# Replacing residues in a minibinder against a Bacteroidota globin

The target is a globin from Bacteroidota, possibly one domain of a larger protein. Its binding site combines a helical face, where hydrophobic and charged side chains lie together, with neighboring loops, including a stretch rich in tryptophan and glycine.

Target sequence: MKTIPSLYEWAGGMPVFESMMMRFYDKVLLDPLLEPVFKHMSSDHRLHVAHFFAEVFGGPAFYSTSEGSHFKMIQHHIGKHLTEAHRKQWIHLLVETADELELPDDPEFRSAFMAYVEWGTRLALINSNLDEVPLAEDEPMPKWGWGVPGGPYLG

The binder has 88 residues and meets this site with two helices joined by a loop.

Starting binder: MSRREARRRYIRRIFEEADKAYEDLADNMEERFRKKGFSEEDQERAERAVDYMGIEYIRIFAYQARLLLRLDDDDDDDDDDFFDFFRR

All structures and effects on binding here are computational judgments, drawn from a prediction model's view of the interface rather than from measurement.

The binder's first helix runs along the target's helical face, past Met114, Ala115 and Arg122. Its second helix also covers target Ala115 and reaches the target loop around Trp144. Each step is compared with the reference, the best design so far, which is initially the starting binder. Replacements carry forward only when a step produces a new reference.

## Step 1: Glu56→Arg

Binder Glu56, in the second helix, rests against target Trp144 and Gly147. Reversing its charge with arginine is predicted to be harmless, though no improvement. Arg56 keeps the Trp144 contact and loses Gly147, suggesting that a negative charge is not essential here.

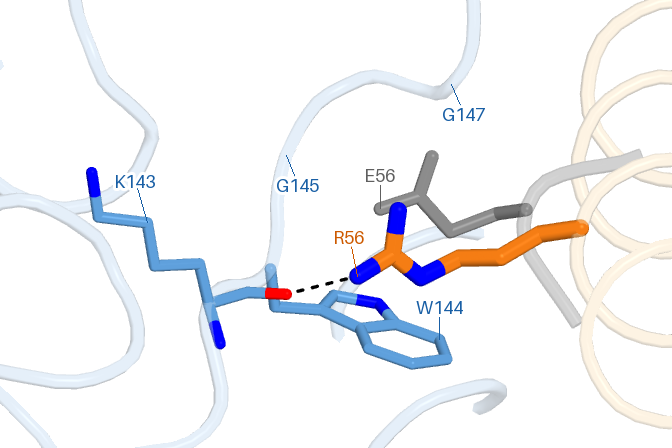
Glu56→Arg, with the old side chain gray, the new one orange, and target Lys143, Trp144, Gly145 and Gly147 blue. The close-ups each come from a single predicted structure, whose polar contacts are dashed; the text counts only contacts that most of the models share.

## Step 2: Glu17→Tyr

In the first helix, binder Glu17 forms a salt bridge with target Arg122 and touches Ile126. With tyrosine there, the design scores level with the reference. The ring lies against both target residues, perhaps compensating for the lost bridge, while binder Arg13 and Ile14 give up some contact.

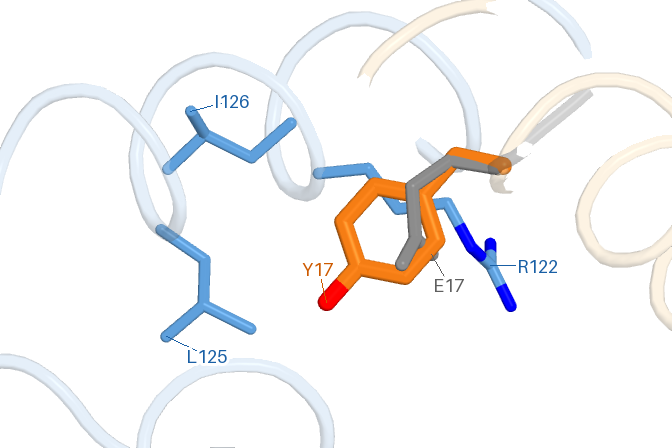
Glu17→Tyr beside target Arg122, Leu125 and Ile126.

## Step 3: Glu56→His and Leu67→Tyr

Both replacements lie in the second helix, where Glu56 meets target Trp144 and Gly147, and Leu67 meets target Glu139 and Pro140. Together they are expected neither to help nor to hurt. His56 hydrogen-bonds to the target backbone at Gly145, and Tyr67 does so at Ala136 while touching Leu135. These gains may simply balance the contacts surrendered.

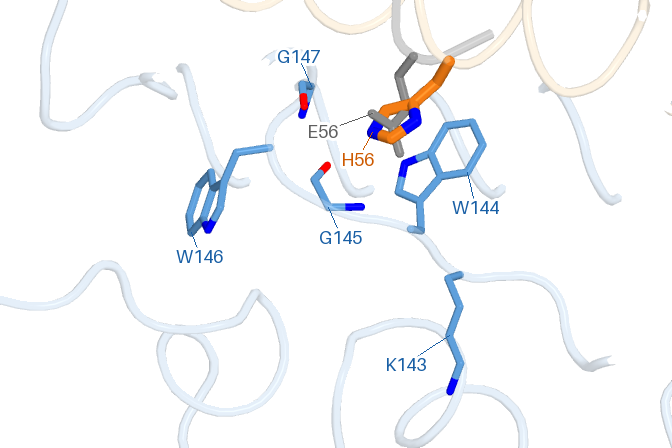
Glu56→His along the target stretch from Lys143 to Gly147.

## Step 4: Ala46→Asn

Binder Ala46, in the second helix, only grazes target Pro107 and Ser111. Asparagine leaves predicted binding about the same. It too stays at the margin, apparently finding no partner for its amide.

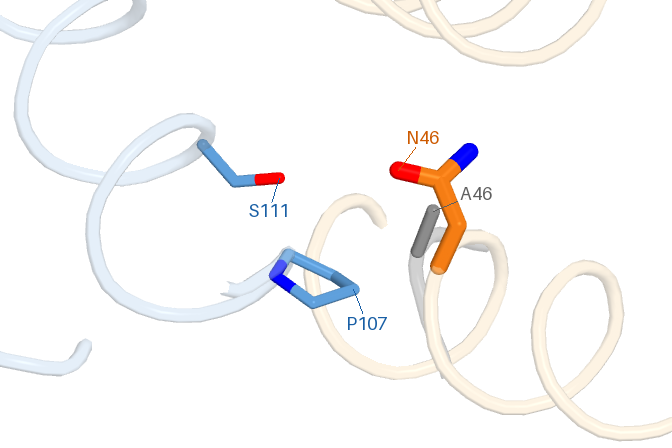
Ala46→Asn near target Pro107 and Ser111.

## Step 5: Leu25→Trp and Arg45→Tyr

Leu25, in the binder's first helix, sits against target Met114 and Ala115. Arg45, in the second, touches target Pro107 and forms a salt bridge with Glu108. By the model, the double replacement is far less likely to bind.

Trp25 keeps leucine's partners, reaches target Glu118 and hydrogen-bonds to the backbone of Ser111, while Tyr45 leans on target Glu108. Binder Glu56 loses target Trp144. The bulky indole may alter how the helices sit, but this step alone cannot separate the two replacements.

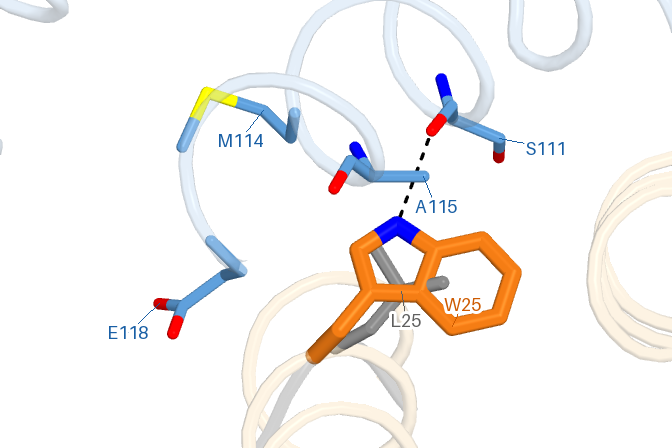
Leu25→Trp among target Ser111, Met114, Ala115 and Glu118.

## Step 6: Tyr63→His

Binder Tyr63, in the second helix, lies against target Pro140. The histidine version scores about the same as the reference. His63 hydrogen-bonds to target Glu139 instead, which looks like an even exchange of packing for a polar contact.

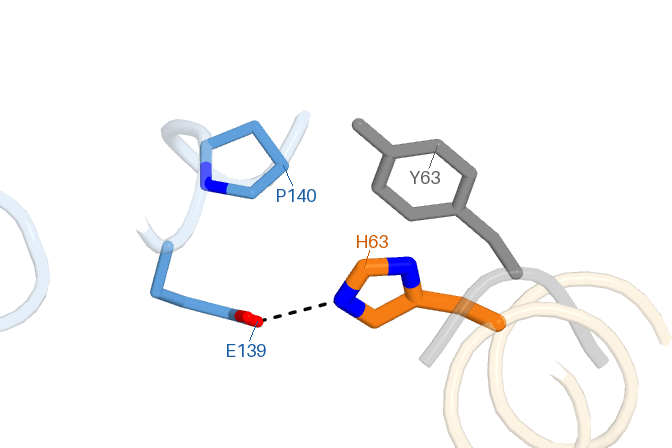
Tyr63→His next to target Glu139 and Pro140.

## Step 7: Ile14→Val

From the first helix, binder Ile14 contacts target Trp119 and Leu123. Shortening it to valine is predicted to make little difference. Val14 retains Leu123 but no longer reaches Trp119, so that particular contact seems dispensable.

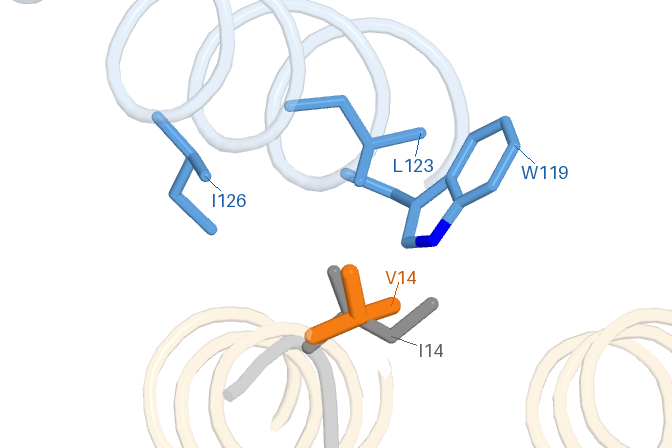
Ile14→Val with target Trp119, Leu123 and Ile126.

## Step 8: Arg45→Tyr

Binder Arg45, which touches target Pro107 and pairs with Glu108, is now replaced alone. The change is predicted to be harmless, without a gain. Tyr45 hydrogen-bonds to target Glu108 and touches Tyr153, plausibly making up for the salt bridge. This points to Leu25→Trp as the main problem in step 5.

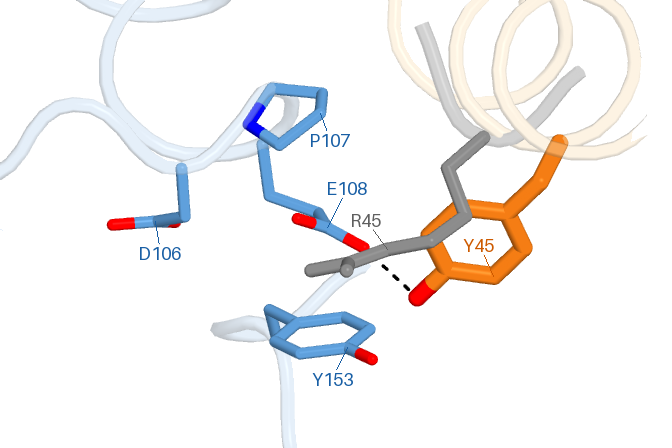
Arg45→Tyr near target Asp106, Pro107, Glu108 and Tyr153.

## Step 9: Ala21→Lys and Asn28→Phe

In the first helix, Ala21 sits against target Arg122, and Asn28 hydrogen-bonds to target Glu118. With both replaced, the design is expected to be a far weaker binder.

The model cannot place it reliably, so there are no new contacts to interpret. Lysine might crowd or repel Arg122, and phenylalanine's side chain cannot supply the hydrogen bond. Either or both could be responsible.

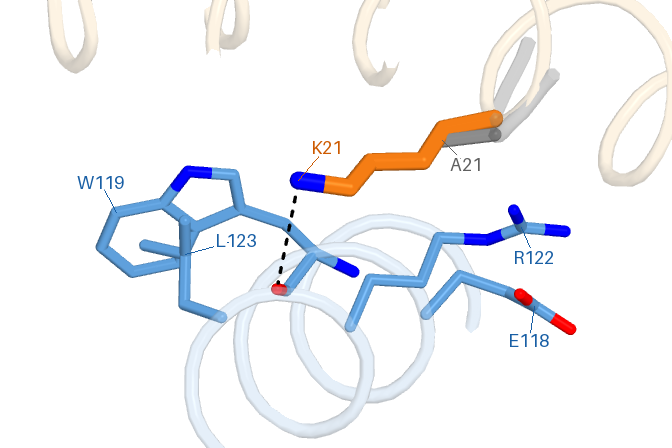
Ala21→Lys with target Glu118, Trp119, Arg122 and Leu123.

## Step 10: Arg7→Asp and Tyr10→Ser

Early in the first helix, Arg7 skims target Pro134. Binder Tyr10 contacts target Ile126, Leu130 and Pro134 and hydrogen-bonds to Asn127. The altered design scores on a par with the reference. Neither new residue keeps a lasting contact, and binder Ile14 loses target Trp119 and Leu123. This end of the helix apparently contributes less than its contacts suggest.

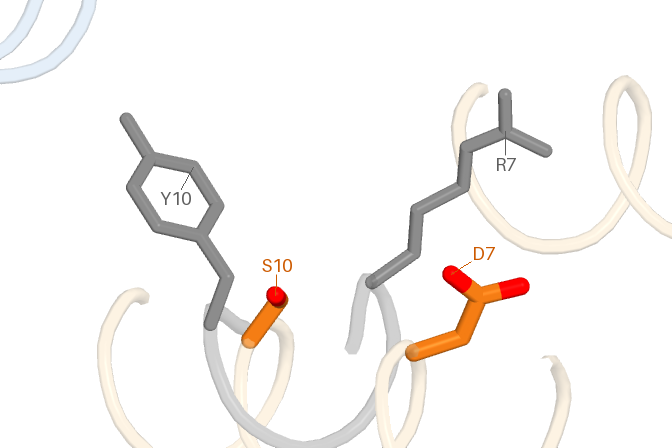
Tyr10→Ser and Arg7→Asp, with the old binder overlaid on the new pose and no target residue near enough to draw.

## Step 11: Leu25→Trp and Met53→Trp

Binder Leu25 meets target Met114 and Ala115, while Met53, in the second helix, nestles among target Ser111, Ala112, Ala115, Trp144 and Trp146. Tryptophan at both positions is predicted to be very harmful.

Trp25 repeats its step 5 contacts, and Trp53 spreads along the target loop from Trp144 to Gly147. Binder Glu56 and Tyr57 both lose Trp144, as though the added bulk displaces them. Trp25 is again suspect, which leaves the effect of Trp53 itself unknown.

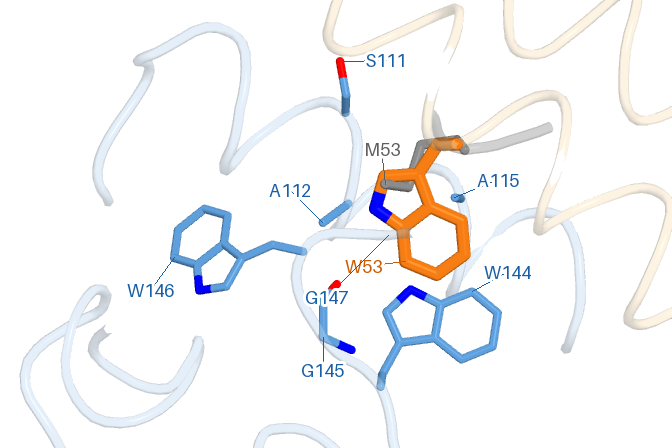
Met53→Trp amid target Ser111, Ala112, Ala115 and Trp144 through Gly147.

## Step 12: Arg32→Tyr and Tyr52→Arg

Arg32, in the first helix, forms salt bridges with target Asp99 and Asp105, close to the like-charged Arg110. Tyr52, in the second, lies along target Gly147, Val148 and Pro149. By the model, the new design is about as likely to bind as the reference.

Tyr32 hydrogen-bonds to target Asp99 and Arg110, and Arg52 touches only target Gly147. Both replacements could be neutral, or their effects could cancel.

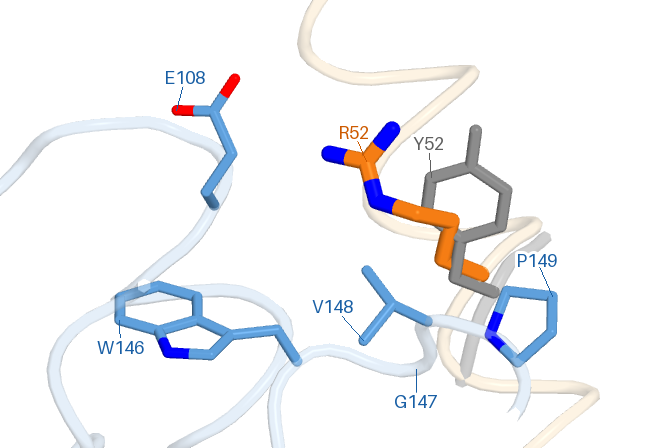
Tyr52→Arg near target Glu108 and Trp146 through Pro149.

## Step 13: Arg32→Phe and Met53→Asn

Binder Arg32 pairs with target Asp99 and Asp105, and binder Met53 spans the gap from target Ser111, Ala112 and Ala115 to Trp144 and Trp146. Replacing both is expected to hurt.

Phe32 touches target Asp105 and Arg110 but cannot form salt bridges. The shorter, polar Asn53 retains only target Ala115. Lost hydrophobic packing and lost charge pairing are both plausible causes.

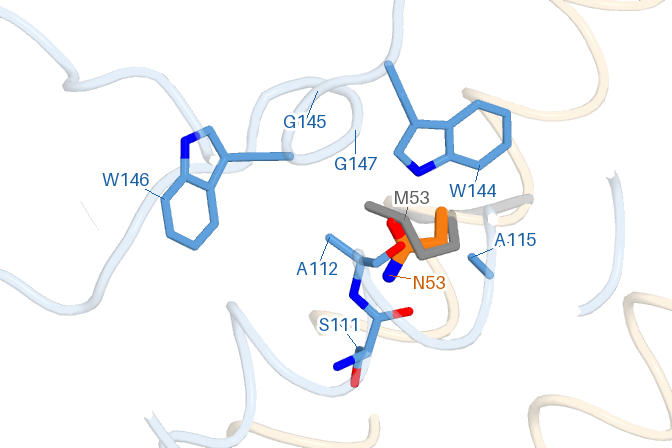
Met53→Asn with target Ser111, Ala112, Ala115 and Trp144 through Gly147.

## Step 14: Tyr10→His and Lys20→Asp

In the first helix, Tyr10 engages target Ile126, Asn127, Leu130 and Pro134, while Lys20 just brushes target Arg122. The pair of replacements is predicted to be neutral. His10 makes no persistent contact and Asp20 remains marginal, supporting the idea that the binder can do without Tyr10's interactions.

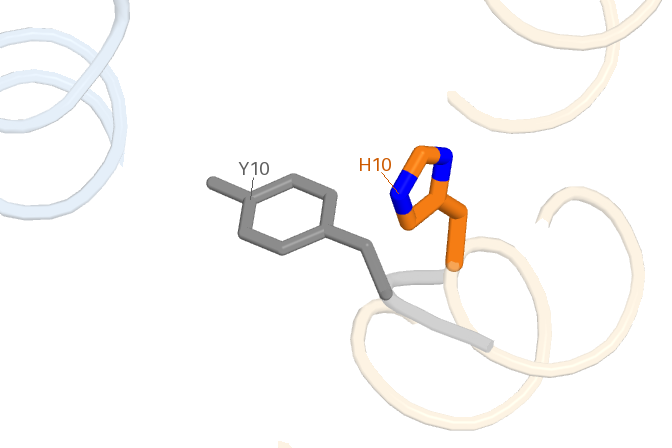
Tyr10→His, with the old binder superimposed on the new pose and no target residue close enough to show.

## Step 15: Tyr52→Arg

Binder Tyr52, lying along target Gly147, Val148 and Pro149, is replaced alone this time. The design scores above the reference and takes its place, so Arg52 carries forward.

Arg52 touches target Gly147 and Pro149 and hydrogen-bonds to the backbone of Trp146 and Pro149. Its flexible chain and hydrogen-bond donors probably suit the loop's exposed carbonyls. Those bonds are absent in step 12, where Arg32→Tyr may be cancelling the benefit.

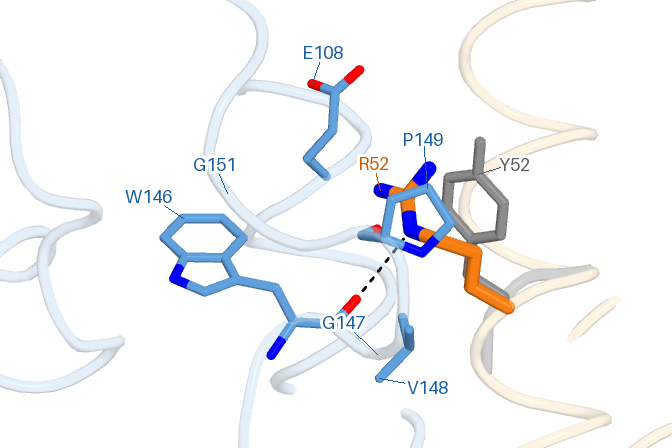
Tyr52→Arg beside target Glu108, Trp146 through Pro149, and Gly151.

## Step 16: Glu17→Ala and Leu67→Arg

In the new reference, binder Glu17 pairs with target Arg122 and touches Ile126, while binder Leu67 hardly reaches target Glu139. The double replacement is expected to give a stronger binder, and this design becomes the reference.

Arg67 forms a salt bridge with target Glu139, and Ala17 sits against target Arg122. Binder Arg52 loses its hydrogen bond to target Pro149. The new charge pair is an attractive explanation, but alanine also favors helix formation, and neither replacement is tested alone.

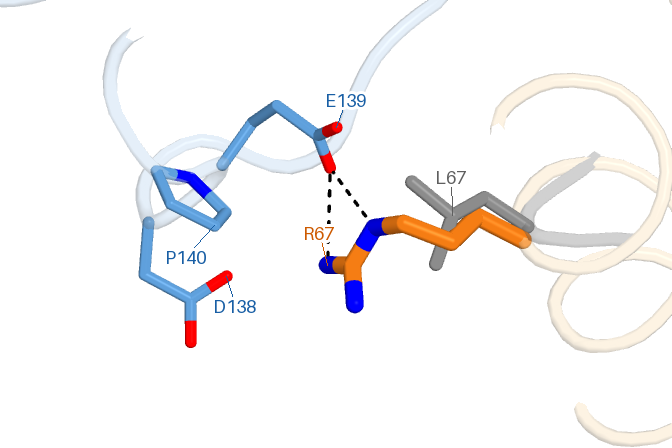
Leu67→Arg near target Asp138, Glu139 and Pro140.

## Step 17: Asp19→Leu

Binder Asp19, in the first helix, has no sustained contact with the target. Leucine is predicted to change little and is not kept. It makes no lasting contact either, probably because this position lies outside the interface.

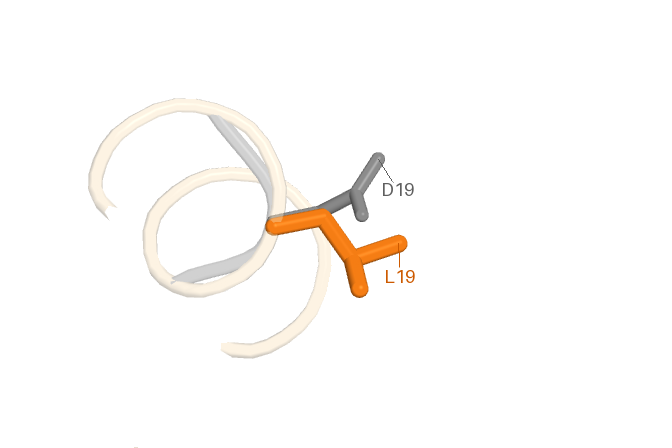
Asp19→Leu, with no target residue near enough to appear.

## The resulting design

The best design is that of step 16, carrying Glu17→Ala, Tyr52→Arg and Leu67→Arg. It scores far above the starting binder, and its interface is predicted with confidence.

Final binder: MSRREARRRYIRRIFEAADKAYEDLADNMEERFRKKGFSEEDQERAERAVDRMGIEYIRIFAYQARRLLRLDDDDDDDDDDFFDFFRR

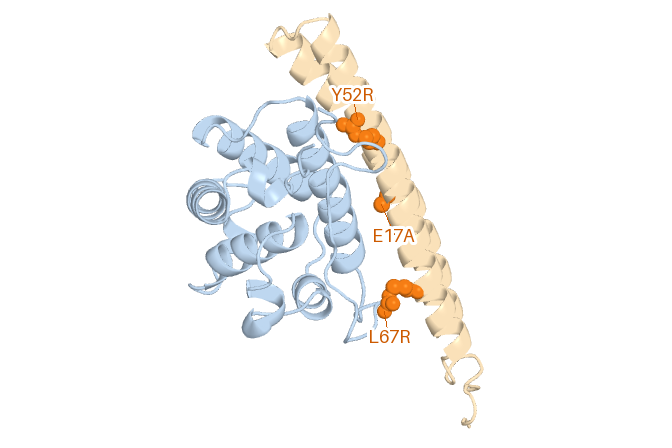
The whole final complex, with the target pale blue, the binder pale orange and the side chains that differ from the start as orange spheres.

## What this target wants from a binder

At the center, the predictions favor medium-sized hydrophobic side chains, binder Leu25 and Met53, around target Ala115. Nearby, they favor keeping the small Ala21 and hydrogen-bonding Asn28 opposite target Glu118, although these two are only tested together. Binder Tyr57 and Ile60 cover target Trp119 and Trp144, but no step probes their importance.

Around this center, the predictions favor arginines with polar partners: Arg52 for the target backbone at Trp146, probably Arg32 for target Asp99 and Asp105, and Arg67, introduced alongside Ala17, for target Glu139. Binder positions 7, 10, 14, 19, 20, 45, 46, 56 and 63 tolerate the replacements tried without a predicted gain.

The changes to avoid, by the model, are tryptophan at binder position 25, Lys21 combined with Phe28, and Phe32 combined with Asn53. Extra contacts alone are a poor guide: Trp25 touches more of the target than leucine does, yet both designs containing it score far below the reference.